Nanobody design against CheD

The target is the probable chemoreceptor glutamine deamidase CheD from Rheinheimera.

Target sequence: MVRPVAPPHVIDMFLQPGEWLIADRDCRIRTLLGSCVSFTCWHAAARIGGMTHFLLPAASAAATELAPGRYADSGLSAMLSDLEKLGLKKNQLQVKIFGGACMFSGKIAQTRQIGQQNIAAARQLIVHHGLNCVAEHVGGFHHRNLIFEVWSGQVWLKQVKND

Starting nanobody, numbered sequentially along the chain: QVQLVEYGGGSVQAGGYLRLSCVASGSSISTYIMGWYRQAPGKERELVASISIDGSTNYADSVKGRFTISRDNAKNTVYLQMNSLKPEDTAVYYCAARGRRIPVIKYWGQGTQVTVSS

All structures and outcomes here are model predictions, untested by experiment.

Step 1. The edit p.Arg98Ser, in CDR3, scores far below the starting design. The binder's Arg98 lies against target Ile11 and forms salt bridges with Asp24 and Asp26 in a target loop. With serine, the model finds no reliable placement for the nanobody. A short, neutral side chain presumably lacks both the reach and the charge to engage this acidic patch.

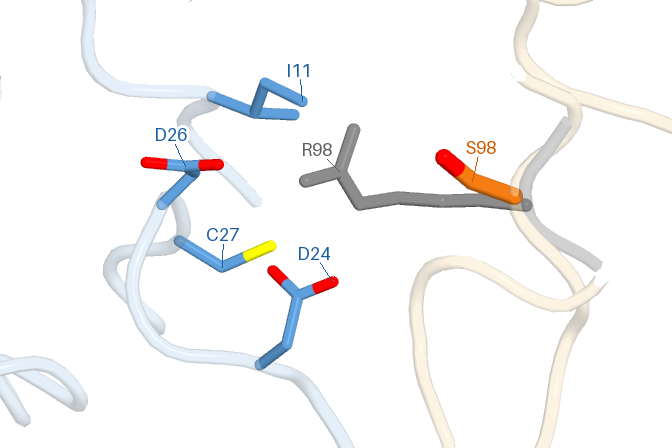
The edit p.Arg98Ser laid onto the earlier pose, with the old side chain gray, the new one orange and target Ile11, Asp24, Asp26 and Cys27 blue. Here and below, any dashes link polar atoms that lie close in one sampled model; the description keeps to bonds found in a majority of the models.

Step 2. With p.Val104Tyr, also in CDR3, computed binding goes down sharply. The original valine nestles among target Ile22, Ala23, Asp24 and Ile48, whereas the tyrosine variant yields no trustworthy complex. This largely nonpolar niche may be too small for an aromatic ring.

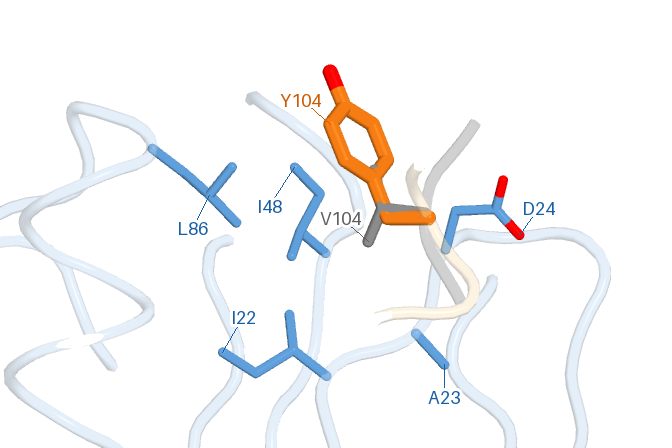
The edit p.Val104Tyr beside target Ile22, Ala23, Asp24, Ile48 and Leu86.

Step 3. The edit p.Arg98Lys is predicted to weaken binding greatly. Lysine keeps the positive charge that faces target Asp24 and Asp26, yet the binding geometry becomes uncertain. Charge alone therefore seems insufficient. Arginine's flat guanidinium group can spread hydrogen bonds across neighboring carboxylates in a way that lysine's compact amine cannot easily copy.

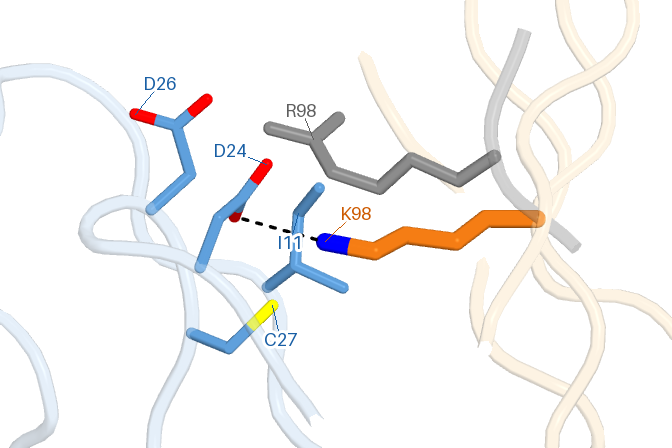
The edit p.Arg98Lys with target Ile11, Asp24, Asp26 and Cys27.

Step 4. Together, p.Asn58Pro and p.Arg98Lys are computed to be strongly unfavorable, leaving the starting design as the running best. The CDR2 asparagine normally rests against target His9, but this variant cannot be placed with confidence. Since the lysine alone causes a large loss, the effect of the proline is unknown.

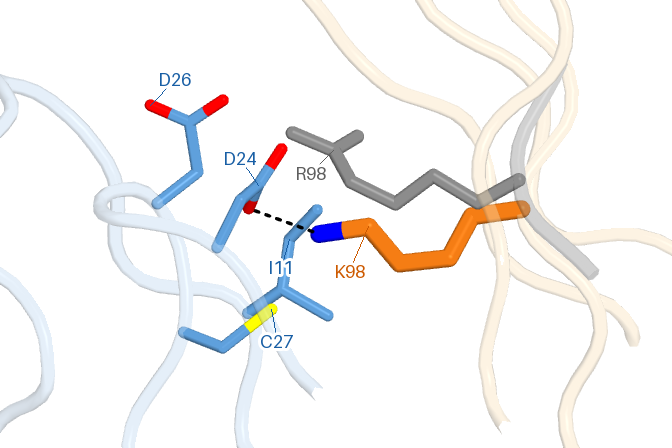
The p.Arg98Lys edit of this pair, near target Ile11, Asp24, Asp26 and Cys27.

Step 5. With p.Asn58Ser, computed binding goes up sharply. Where the binder's asparagine simply leans on target His9, serine makes a hydrogen bond to it. The shorter side chain probably sets its hydroxyl at a suitable distance from this loop residue, turning a general contact into a directional one. The edit is carried forward in the new running best.

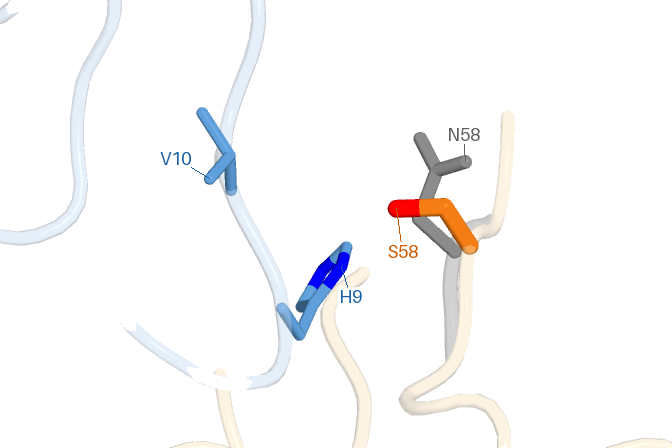
The edit p.Asn58Ser next to target His9 and Val10.

Step 6. The CDR3 edit p.Arg101Glu scores far below the running best. In that design, the binder's Arg101 lies against target Trp20 and shares a backbone hydrogen bond with target Ile22; in the starting design it pairs with target Asp82. Glutamate leaves no dependable docking arrangement. It may cover the tryptophan less well, and its negative charge is likely unwelcome near the aspartate.

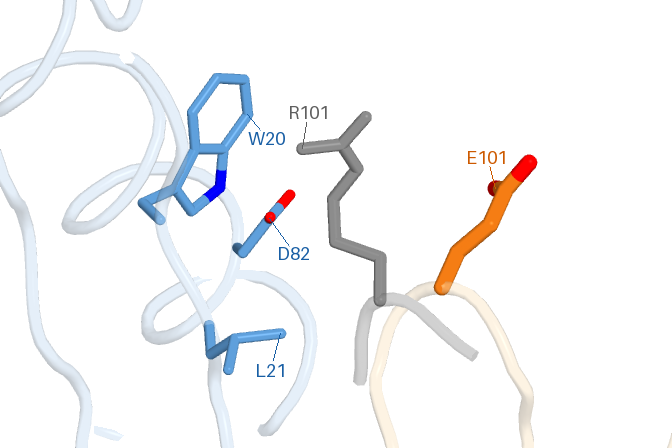
The edit p.Arg101Glu with target Trp20, Leu21 and Asp82.

Step 7. Combining p.Ile102Asp with p.Val104His is predicted to weaken binding by a wide margin. The binder's Ile102 touches target Ile22 and Asp82, and its Val104 fills the niche by target Ile48. The variant has no well-defined bound position. Repulsion between aspartates and a bulky polar ring in the niche are both plausible causes, and this step cannot separate them.

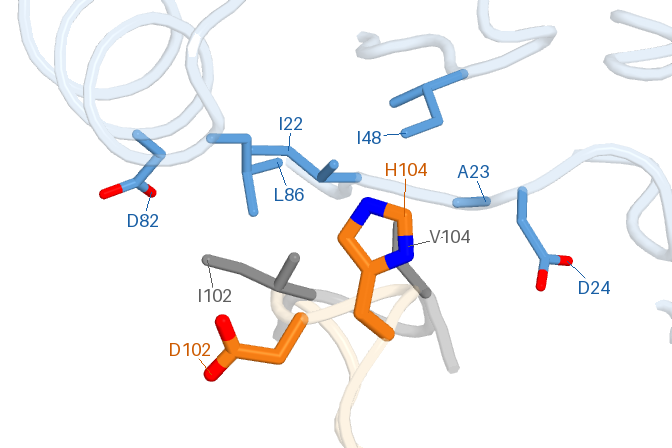
The edits p.Val104His and p.Ile102Asp among target Ile22, Ala23, Asp24, Ile48, Asp82 and Leu86.

Step 8. The pair p.Arg101Ala and p.Ile105Pro is computed to be highly unfavorable, and the modelled complex is unreliable. Alanine removes most of the side chain that meets target Trp20. The binder's Ile105 hydrogen-bonds to target Asp24 through its backbone, which proline could disrupt because it is rigid and has no amide hydrogen. Either edit could account for the loss.

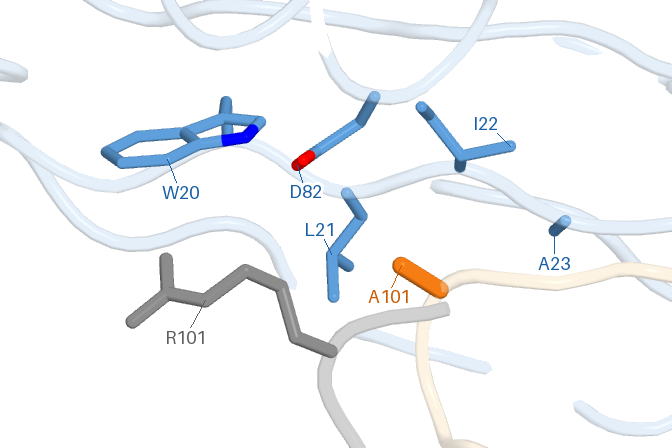
The edit p.Arg101Ala laid onto the earlier pose, with target Trp20, Leu21, Ile22, Ala23 and Asp82.

Step 9. After p.Ile102Lys, computed binding goes down steeply. Lysine keeps the isoleucine's contacts with target Ile22 and Asp82 and even adds a salt bridge to Asp82, but it also brings its charge close to target Lys85. That repulsion, along with the cost of pulling a charged group out of water, may outweigh the new pairing. A gained salt bridge does not guarantee a better design.

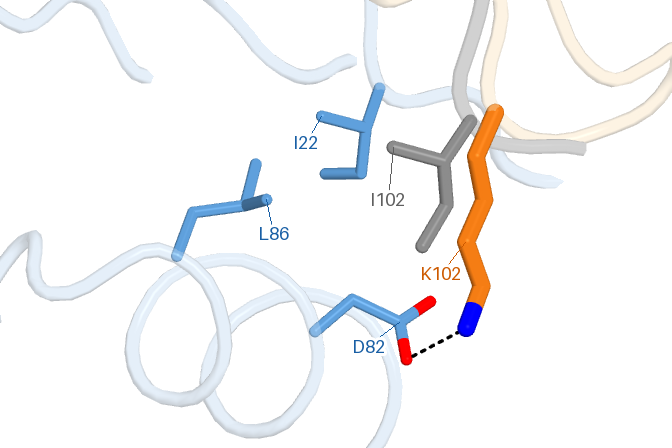
The edit p.Ile102Lys beside target Ile22, Asp82 and Leu86.

Step 10. The pair p.Thr31Ile and p.Ile105Val is computed to be favorable, and both edits join Ser58 in the running best. Binder position 31, in CDR1, has no consistent contact with the target before or after. At position 105, valine preserves the backbone hydrogen bond to target Asp24. These contacts do not explain the gain, and neither edit can be credited alone.

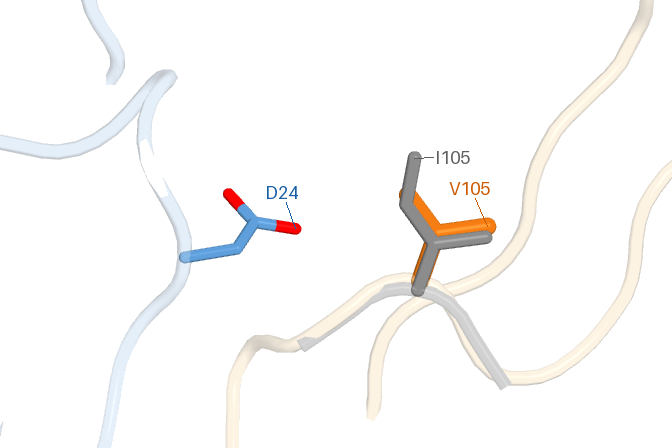
The edit p.Ile105Val next to target Asp24.

Step 11. A variant carrying p.Arg98Tyr scores far below the running best. Tyrosine could in principle cover target Ile11, but it cannot replace the salt bridges to target Asp24 and Asp26, and no convincing complex emerges. With serine and lysine also faring poorly, this site appears to need arginine's shape and charge together.

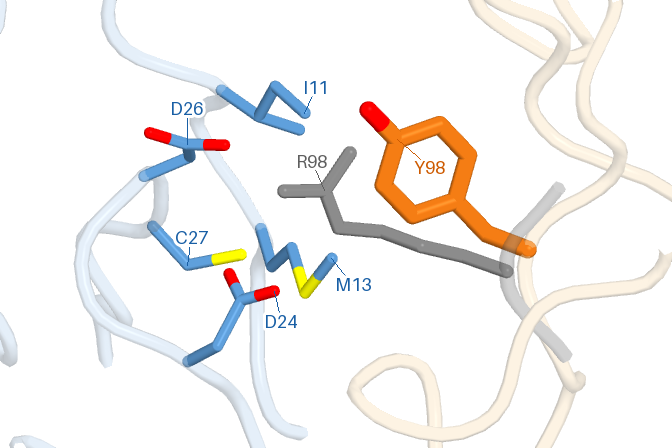
The edit p.Arg98Tyr with target Ile11, Met13, Asp24, Asp26 and Cys27.

Step 12. Introducing p.Arg101Tyr and p.Pro103Ser is predicted to weaken binding severely. In the running best, Arg101 meets target Trp20 and Ile22 and again forms a salt bridge with target Asp82. The binder's Pro103 sits against target Met13, Ile22 and Ala23, with a main-chain hydrogen bond to Asp24. The variant's placement is uncertain, so the loss could reflect the missing charge, reduced nonpolar contact or both.

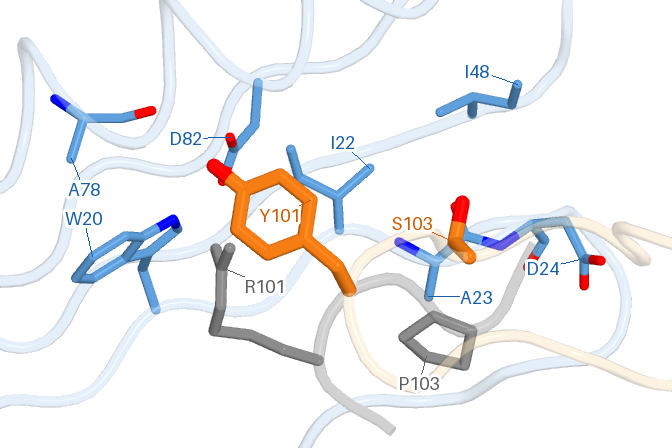
The edits p.Arg101Tyr and p.Pro103Ser laid onto the earlier pose, with target residues including Trp20, Ile22, Asp24 and Asp82.

Step 13. On its own, p.Arg101Leu sends computed binding far down. The nanobody adopts a different pose, in which the leucine contacts target Ile22, Ala23, Asp24, Ile48 and Leu86, roughly the niche otherwise held by binder Val104. The arginine's links to target Trp20 and Asp82 are not reproduced by leucine. As every replacement tried here accompanies a shifted or uncertain pose, Arg101 likely helps hold CDR3 in register.

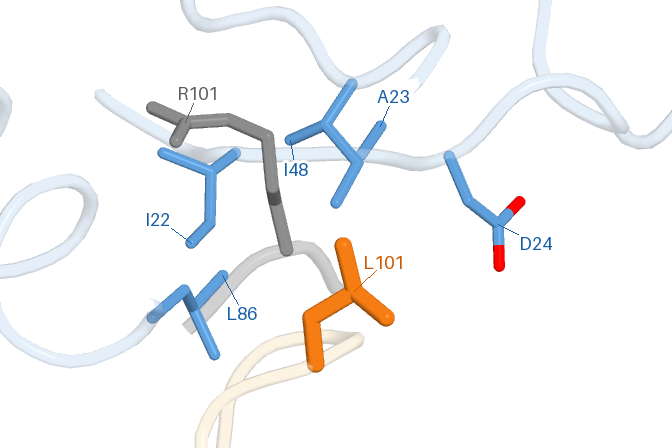
The edit p.Arg101Leu, with the old binder laid onto the new pose, near target Ile22, Ala23, Asp24, Ile48 and Leu86.

Step 14. The combination of p.Ile102Thr and p.Pro103Gly scores far below the running best. Threonine only grazes target Ile22 and loses the contact with Asp82. Glycine makes backbone hydrogen bonds with target Ile22 and Asp24 but gives up proline's nonpolar contacts. Elsewhere, binder Glu44 gains a salt bridge to target Arg47, while binder Arg101 loses its bridge to target Asp82. Thinner packing along CDR3 is a reasonable explanation, though each edit's share is unresolved.

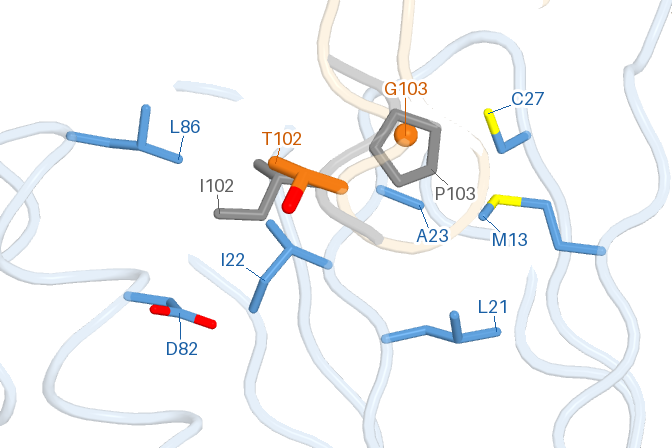
The edits p.Pro103Gly and p.Ile102Thr with target residues including Met13, Ile22, Ala23 and Asp82.

Step 15. The edit p.Pro103Ala is predicted to strengthen binding and enters the running best. Alanine retains contact with target Met13 and Ala23 and the backbone hydrogen bond to Asp24. It also gains a backbone hydrogen bond to target Ile22, although neither it nor binder Val104 now packs against that residue. Alanine probably benefits from having both the amide hydrogen that proline lacks and the nonpolar methyl group that glycine and serine lack.

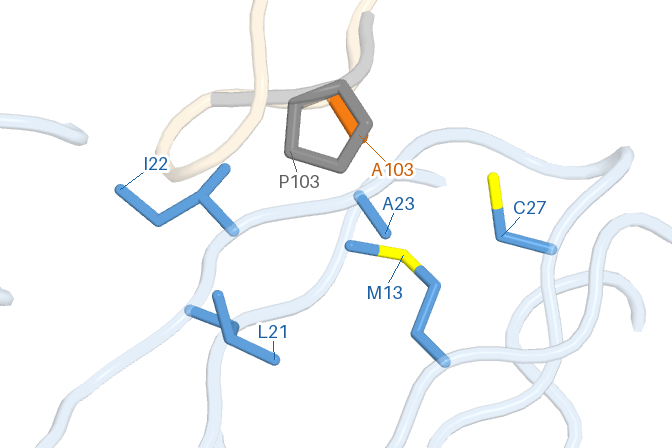
The edit p.Pro103Ala among target Met13, Leu21, Ile22, Ala23 and Cys27.

The overall best design carries p.Thr31Ile, p.Asn58Ser, p.Pro103Ala and p.Ile105Val. It scores far above the starting design, and its interface is predicted with confidence.

Final sequence: QVQLVEYGGGSVQAGGYLRLSCVASGSSISIYIMGWYRQAPGKERELVASISIDGSTSYADSVKGRFTISRDNAKNTVYLQMNSLKPEDTAVYYCAARGRRIAVVKYWGQGTQVTVSS

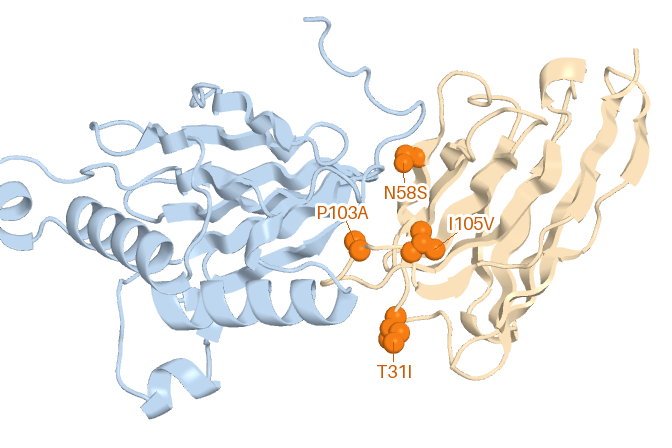
The whole final complex, with the target pale blue, the binder pale orange and side chains that differ from the start as orange spheres.

For this target, the predictions favor a CDR3 whose backbone hydrogen-bonds along target Ile22 to Asp24, anchored by arginines. Binder Arg98 serves the acidic loop at target Asp24 and Asp26, and binder Arg101 reaches target Trp20 and Asp82. The next binder positions suit modest nonpolar side chains: isoleucine at 102, alanine at 103 and valine at 104. Position 105 contributes through its backbone and accepts valine or isoleucine.

Outside CDR3, the predictions favor a small hydrogen-bonding serine at binder position 58, facing target His9. The binder's Tyr37, Glu46, Leu47, Ser50 and Ala60 complete the modelled interface against target Pro8, His9, Ile11 and Asp26, though no step varies them.

The predictions argue against replacing either arginine, even with lysine at 98, against a large ring at 104 and against a charge at 102. Proline at 58 or 105, threonine at 102 and glycine or serine at 103 appear only in unfavorable pairs, so the case for avoiding them is less certain.